# A nanobody interface with a Clostridium transglycosylase

Target, a Clostridium transglycosylase or possibly one domain of it: MKVYCDKCNKEFEINLLVEKVKGDVRRVYFKCPGCNTKYTSYYLNNKIEQRQLKMQKLMSNSAKLYVGSEKYLKNIEKLKNLTEENRVDMKRLKEMFGE

Starting nanobody (VHH): QVQLQESGGGLVQPGGSLRLSCAASGSISSIALTGWYRQDPGKGRELVALIYSNGATNYAGSVKGRFTISRDNAKNTVYLEMSSLKPEDTAVYYCNAGSFLLNGGFEEFWGQGTQVTVSS

Predicted structure:
Amino acid sequence: MKVYCDKCNKEFEINLLVEKVKGDVRRVYFKCPGCNTKYTSYYLNNKIEQRQLKMQKLMSNSAKLYVGSEKYLKNIEKLKNLTEENRVDMKRLKEMFGE
Amino acid sequence: QVQLQESGGGLVQPGGSLRLSCAASGSISSIALTGWYRQDPGKGRELVALIYSNGATNYAGSVKGRFTISRDNAKNTVYLEMSSLKPEDTAVYYCNAGSFLLNGGFEEFWGQGTQVTVSS
């Protein structure tokens, strides 16, 4: 995905990087190759990553279901709920460790 | 936003071949799972083929041995190579993807569909 740096206007392709913050908390970010400005995308911890794995499995199981069935729709709702749980937790980590 | 665009549908004679493409664009961090589905008028969408992020594949029994799903990660594109096409393969084909986004979120996306018609 290509973007423009809001500091130096260089067009570049996003390359996500990961760095440790404290304990199991990590920061996902990218940099402008022109001016080295750092842009934080989101925060992770082990709990969030385990939930991402659960979301992948849930999507895989849902793919084998009849689209629009009751079980399919319940699984899609579970995916949305897990996504929201991660959004809330990522927001909390950003508030605690944000630069 | 993420968008999926199917292409490659059309009219083909029995025994013929087609290649469908599903190109993904937008704020995507990674694609966890991509699938091809098909739908006859008045029926639900049925799974045709899946490809997982690790490269593993799964096929519906009715297409196994005739269809091949593959992925080009550099282009964020998934292909369905269809051979030995039969009239019962006639349907609208949809791609579906579960994707992690650049903001850390997860979303499921559907394409708009591409018509495949196998007939004289």

The site combines a helical face of the target (Gln52 to Lys64, with Tyr72 and Leu79), the loop around Val67, and a hydrophobic patch of Met1, Ile14 and Leu16. Numbering runs sequentially along each chain rather than following an antibody scheme, and every swap is in the nanobody. All structures and outcomes here are predictions, with no measured affinities behind them.

## CDR1 and CDR3 along the helical face

Design 1 combines Gly26Leu and Phe106Gln. Gly26 in CDR1 grazes target Met1, while Phe106 in CDR3 packs against target Met55, Met59 and Leu79. The modelled interface deteriorates sharply, and no reliable pose emerges. A polar amide probably suits this hydrophobic cluster poorly, but either swap could be responsible.

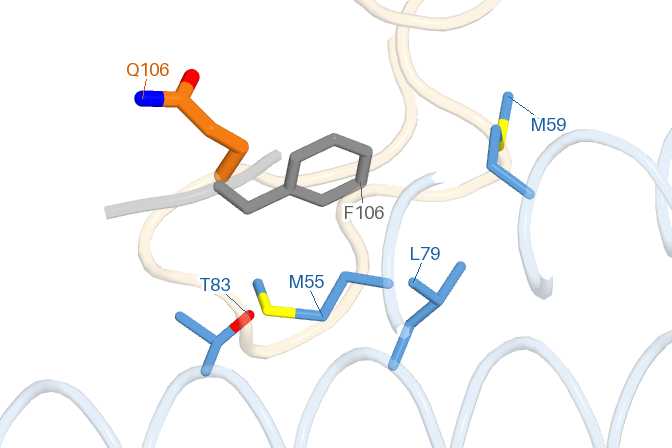
Phe106Gln overlaid on the earlier pose near Met55, Met59, Leu79 and Thr83, with the old side chain gray, the new one orange and target residues blue. Throughout, dashed lines are the polar contacts of just the one model drawn; the text counts only contacts that most of the models share.

Design 2 makes the single swap Glu108Ser, replacing a CDR3 glutamate that lies against target Met59 and hydrogen-bonds to Tyr72. The modelled interface improves, and this becomes the running best. Serine keeps the Met59 contact without the hydrogen bond. That bond may have been worth less than the cost of holding a charge beside a hydrophobic surface.

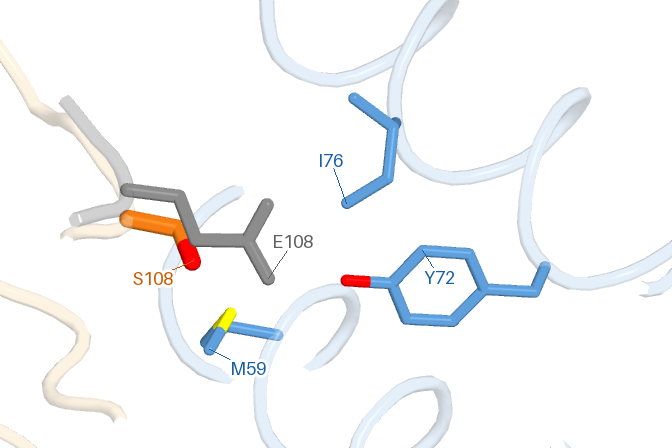
Glu108Ser with target Met59, Tyr72 and Ile76.

Design 3 pairs Ser27Leu with Gly98Ser. The original residues make only light contact with target Met1 and Met59, respectively. The modelled interface is essentially unchanged, so neither swap is kept. Leu27 packs against Met1 and Ser98 still only brushes Met59. Nanobody Phe106 gains target Gln56 as Ser108 loses Met59, and these changes bring no net benefit.

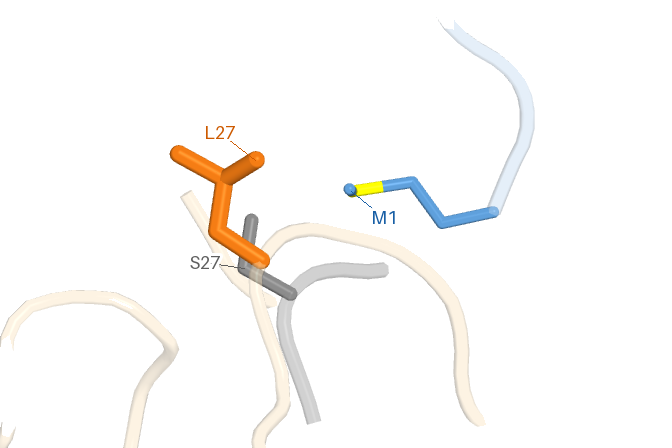
Ser27Leu beside target Met1.

In design 4, Leu101Ile alters a CDR3 residue that just reaches target Tyr42. A large deterioration of the modelled interface follows. Isoleucine makes the same marginal contact, so the contacts offer no explanation. Branching closer to the backbone may disturb the shape of the loop.

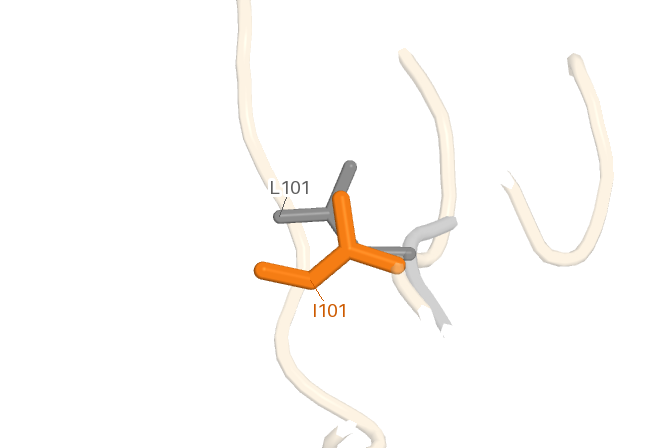
Leu101Ile, with no target residue near enough to be drawn.

## CDR2 and the surrounding loops

Design 5 introduces Leu50Trp in CDR2, where leucine rests on target Ala63 and Lys64. The modelled interface deteriorates. Tryptophan contacts Met59 and Ala63 instead, nanobody Leu47 picks up Ala63, and nanobody Tyr52 loses its hydrogen bond to target Ser60. The ring appears to change how the nanobody sits on the helix.

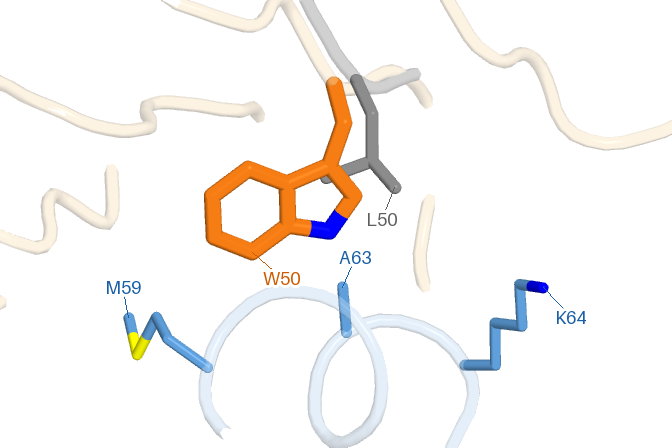
Leu50Trp with target Met59, Ala63 and Lys64.

Design 6 carries Gly104Leu, at a CDR3 glycine lying close to target Tyr42, Gln52 and Met90. Here the modelled interface deteriorates severely, leaving no dependable pose. There may be no room for a side chain, or the loop may need a backbone conformation that glycine adopts most easily.

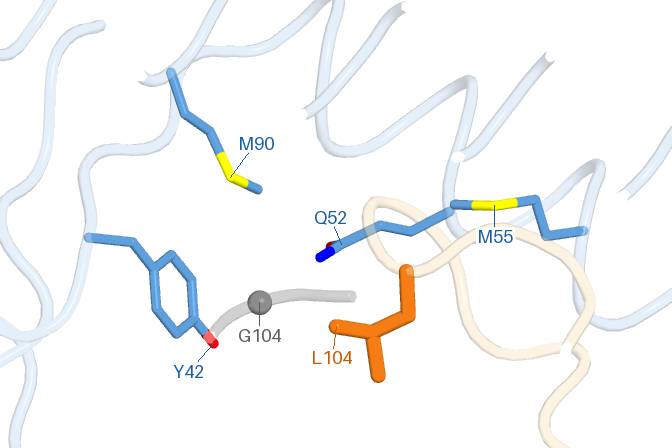
Gly104Leu overlaid on the earlier pose among target Tyr42, Gln52, Met55 and Met90.

Design 7 combines Ser29Ala with Gly98Ser. Ser29 in CDR1 skims target Leu16, and Gly98 skims Met59. The pair improves the modelled interface and joins Glu108Ser in the running best. Both contacts stay light, while nanobody Phe106 again gains target Gln56 and Ser108 loses Met59. That shift also appears in design 3, so it probably comes from Ser98 and does not alone explain the gain. Alanine may suit the nonpolar surroundings of Leu16, but neither swap is tested singly.

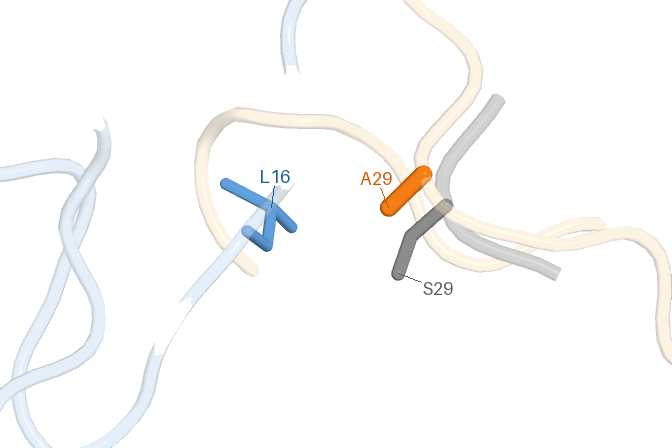
Ser29Ala beside target Leu16.

Design 8 makes two conservative swaps, Leu50Ile and Leu102Met. Leu50 sits on target Ala63, and Leu102 in CDR3 covers Met1, Ile14 and Leu16. The modelled interface deteriorates steeply and the pose becomes uncertain. Both residues remain hydrophobic, which suggests that shape matters at one or both positions.

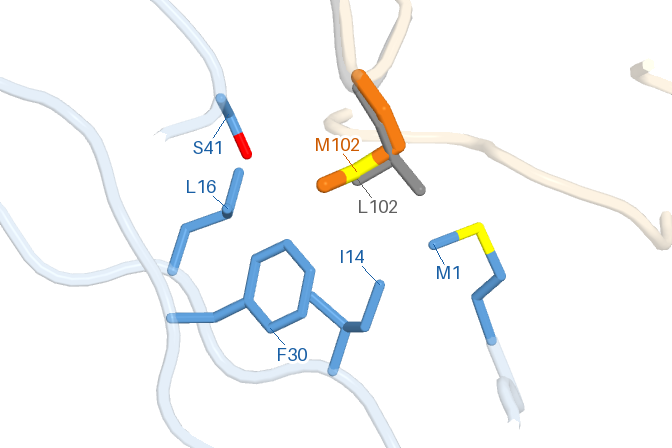
Leu102Met with target Met1, Ile14, Leu16, Phe30 and Ser41.

Design 9 tests Gly26Ser alone, at the glycine that grazes target Met1. The result is a large deterioration of the modelled interface. Serine retains the faint contact, so the cause may lie in the CDR1 backbone's need for glycine. The Gly26 swap in design 1 could therefore have contributed to that failure too.

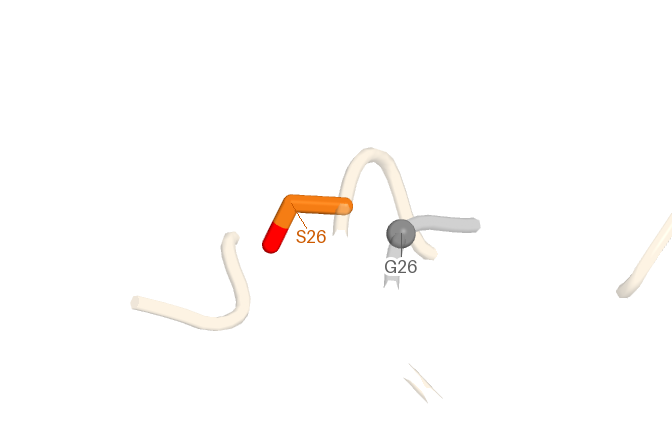
Gly26Ser, with no target residue within drawing range.

In design 10, Ser27Asn accompanies Tyr52Trp. Ser27 lightly touches target Met1, and Tyr52 in CDR2 hydrogen-bonds to Ser60. The modelled interface deteriorates greatly, with no settled pose. Tryptophan lacks the hydroxyl that likely makes this bond, although a contribution from Asn27 cannot be excluded.

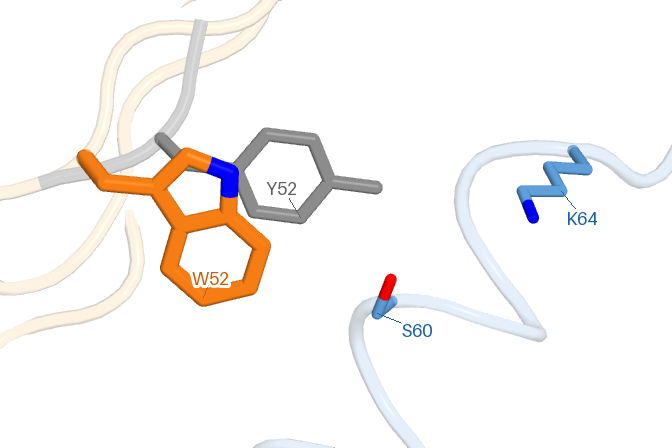
Tyr52Trp with target Ser60 and Lys64.

Design 11 applies Leu50Phe to the leucine resting on target Ala63. This deteriorates the modelled interface sharply. Phenylalanine contacts Ala63 and Lys64, and nanobody Tyr52 packs against target Ser60. However, nanobody Ala32 and Phe106 both lose target Gln56, and Leu47 loses Lys64. As in design 5, a ring here seems to unsettle other contacts, though size alone is not the reason, since the larger tryptophan costs less.

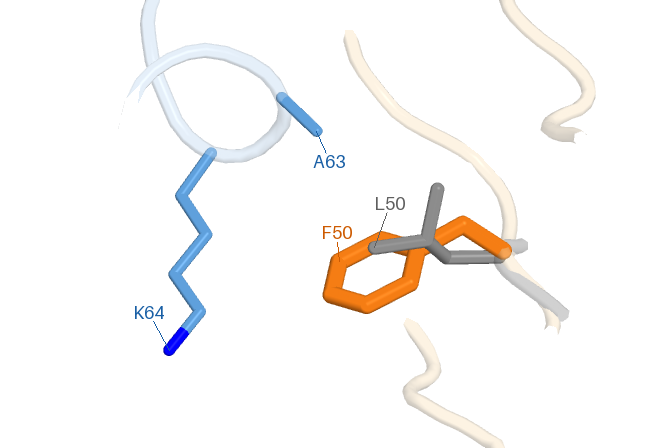
Leu50Phe with target Ala63 and Lys64.

Design 12 joins Leu33Phe to Tyr52Asp. Leu33 in CDR1 packs against target Met59, and Tyr52 supplies the hydrogen bond to Ser60. The modelled interface deteriorates. Phe33 spreads across Met59, Ser60 and Ala63, whereas Asp52 makes no lasting contact. Aspartate is probably too short to stand in for tyrosine, but the two effects are not separated.

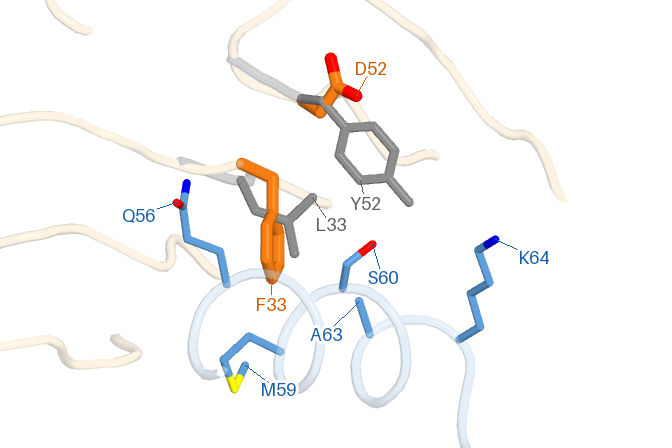
Leu33Phe and Tyr52Asp with target Gln56, Met59, Ser60, Ala63 and Lys64.

## CDR3 and the patch around Leu16

Design 13 combines Ala97Ser and Leu102Ile. Ala97 has no regular contact with the target, while Leu102 covers target Met1, Ile14 and Leu16. The modelled interface improves, and both swaps enter the running best. Ser97 also stays clear of the target, and Ile102 keeps Ile14 and Leu16 but gives up Met1. The contacts do not account for the gain, which could reflect a better fit of isoleucine or an effect of serine on the base of CDR3.

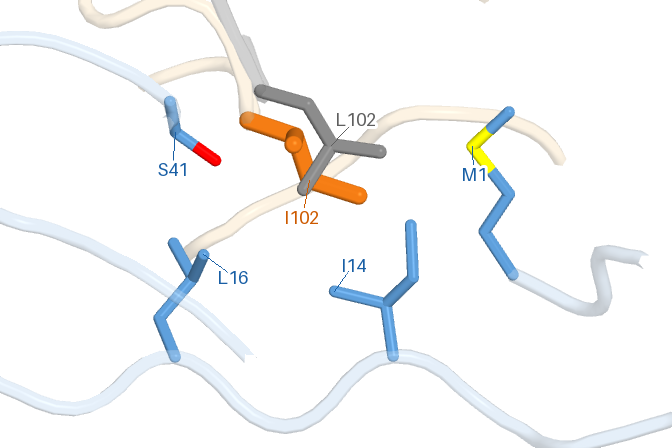
Leu102Ile with target Met1, Ile14, Leu16 and Ser41.

Design 14 pairs the reversion Ser97Ala with Ile102Ala, changing the residue that stays clear of the target and the one that packs on target Ile14 and Leu16. The modelled interface deteriorates drastically, and no trustworthy pose is found. This sequence differs from design 7 only at position 102, which points to Ala102 as the cause. A methyl group is presumably too small to cover the patch.

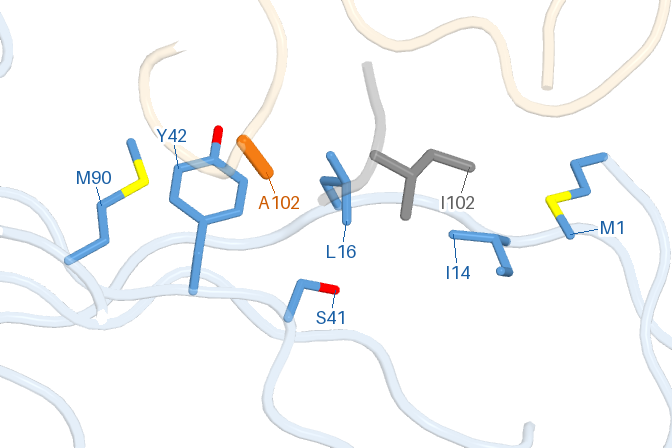
Ile102Ala overlaid on the earlier pose near target Met1, Ile14, Leu16, Ser41, Tyr42 and Met90.

Design 15 introduces Asn96Lys and Ile102Phe. Asn96 brushes target Met59, and Ile102 occupies the Ile14 and Leu16 patch. A steep deterioration of the modelled interface results. Lys96 remains marginal, while Phe102 contacts Leu16, Ser41 and Tyr42. Nanobody Ala29, Tyr52 and Ser53 gain contacts with target Tyr42, Ser60 and Gln56, respectively. Meanwhile, nanobody Ser27 loses target Met1, and Tyr37 loses both Val67 and its hydrogen bond to the Ala63 backbone. The nanobody seems to shift at the expense of its framework contacts, and either swap could drive this.

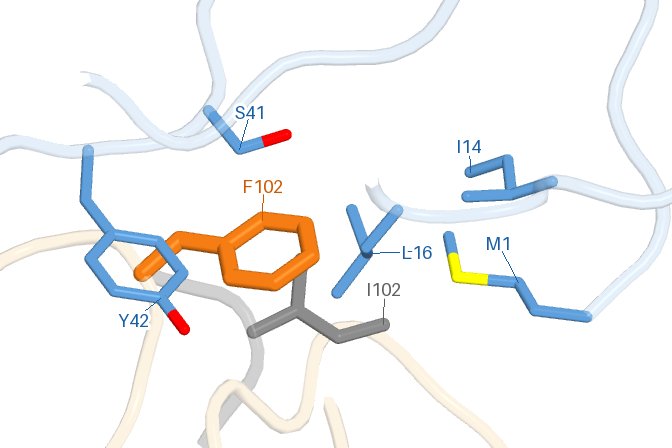
Ile102Phe with target Met1, Ile14, Leu16, Ser41 and Tyr42.

## CDR3 near Tyr42 and Met90, with partner sites

Design 16 combines Gly104Pro and Ser108Arg. Gly104 lies near target Tyr42, Gln52 and Met90, and Ser108 now only grazes Met59. The modelled interface deteriorates severely, without a credible pose. Proline restricts the backbone at a glycine already sensitive to replacement, and arginine puts a charge back beside Met59. Either or both may matter.

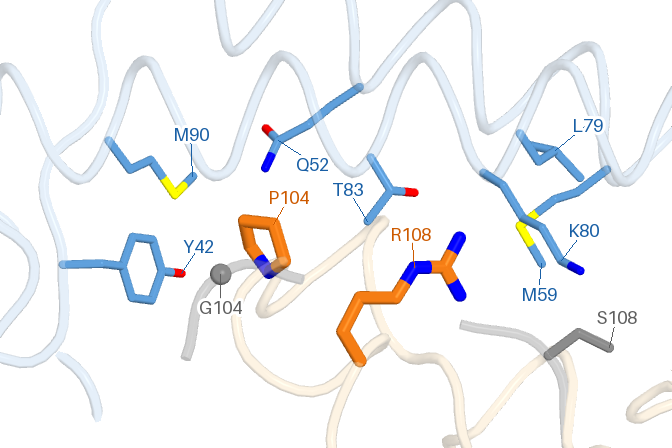
Gly104Pro and Ser108Arg with target residues including Tyr42, Gln52, Met59, Leu79 and Met90.

In design 17, Ala29Arg replaces the residue skimming target Leu16, and Gly104Ala adds a methyl group near Tyr42, Gln52 and Met90. The modelled interface deteriorates by a wide margin. Arg29 packs against Met1, and Ala104 only brushes Thr83. Nanobody Ile102 trades target Ile14 for Tyr42 and Gln52, and Phe100 gains Met55, while Ser27 loses Met1 and Ala32 loses Gln56. CDR3 appears displaced, consistent with a need for glycine at 104, though Arg29 may share the blame.

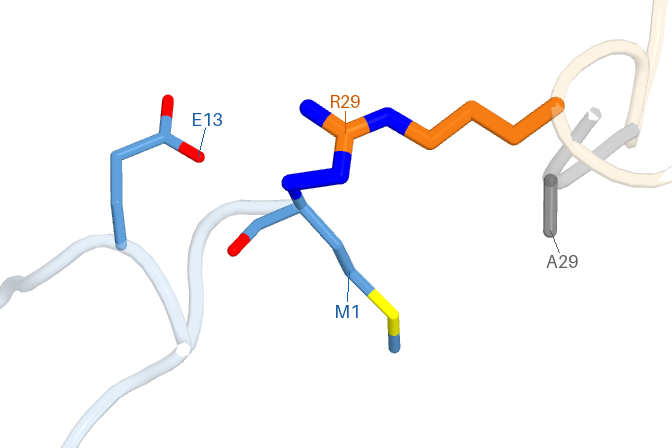
Ala29Arg near target Met1 and Glu13, with the old nanobody overlaid on the new pose.

Design 18 carries Asn103Pro and Ser108Glu. Asn103 lightly touches target Ser41, Tyr42 and Met90, and Ser108 lightly touches Met59. The modelled interface deteriorates heavily and the pose is unresolved. Because the starting nanobody docks with Glu108, loop distortion by proline is the likelier main cause, although design 2 suggests that glutamate also has a cost.

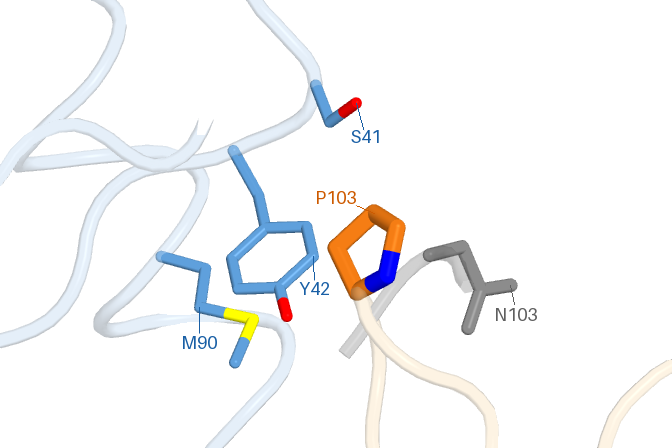
Asn103Pro with target Ser41, Tyr42 and Met90.

## CDR1 and CDR2 on the helix

Design 19 pairs Ala32Asn with Leu50Lys. Ala32 packs against target Gln56, and Leu50 against Ala63 and Lys64. The deterioration of the modelled interface is large, and no convincing pose remains. Lys50 would bring a positive charge near target Lys64, and Asn32 may crowd Gln56, but neither effect is isolated.

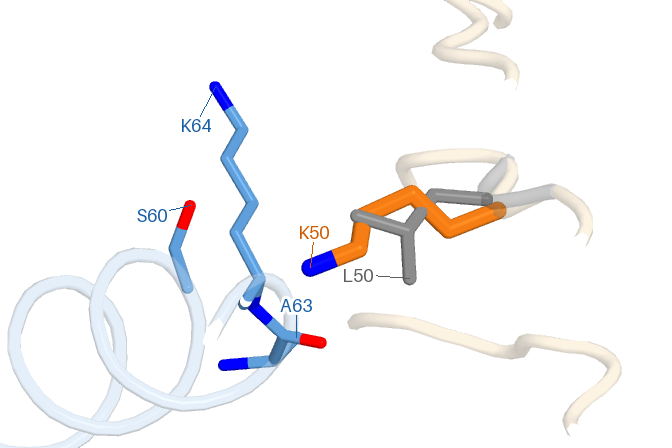
Leu50Lys overlaid on the earlier pose beside target Ser60, Ala63 and Lys64.

## The whole interface

Design 13 is the best overall, carrying Ser29Ala, Ala97Ser, Gly98Ser, Leu102Ile and Glu108Ser. Its modelled interface is confidently predicted and greatly improved over the start.

Its sequence is: QVQLQESGGGLVQPGGSLRLSCAASGSIASIALTGWYRQDPGKGRELVALIYSNGATNYAGSVKGRFTISRDNAKNTVYLEMSSLKPEDTAVYYCNSSSFLINGGFESFWGQGTQVTVSS

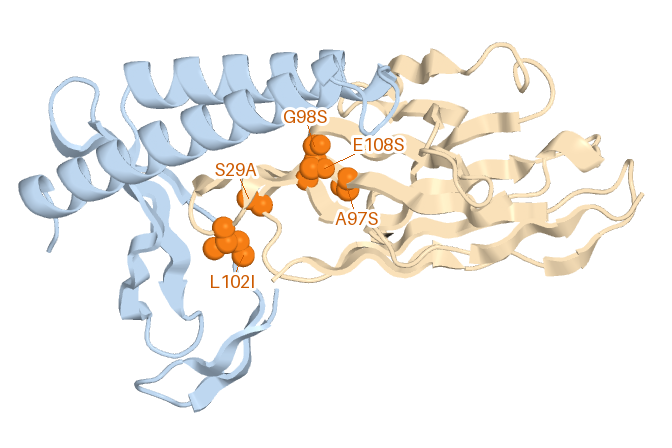
The final complex, with the target pale blue, the nanobody pale orange and side chains that differ from the start as orange spheres.

The predictions favor a medium-sized, branched hydrophobic residue at nanobody position 102, against target Ile14 and Leu16. On the helical face, the favored design places Phe106 against Met55, Gln56, Met59 and Leu79, supported by Phe100, Ala32 and Leu33. Leu50 rests on target Ala63 and Lys64, and Tyr52 hydrogen-bonds to Ser60. The evidence for keeping Phe106 and Tyr52 comes only from their contacts and from paired swaps.

The framework also carries the interface. Nanobody Tyr37 hydrogen-bonds to the target Ala63 backbone and, with Arg45 and Trp110, packs around target Val67. Nanobody Gly44 and Arg45 make backbone hydrogen bonds to target Tyr66 and Val67, while Glu46 and Leu47 lie against Tyr66 and Lys64. None of these positions is varied.

Elsewhere in the nanobody, the predictions favor glycine at 26 and 104, leucine at 101, and a small, uncharged serine at 108, with Ala29, Ser97 and Ser98 supported only in combinations. They argue against aromatic rings at 50, alanine at 102 and, less directly, proline at 103 or 104. Added contacts alone are a poor guide, particularly when they come at the expense of existing ones.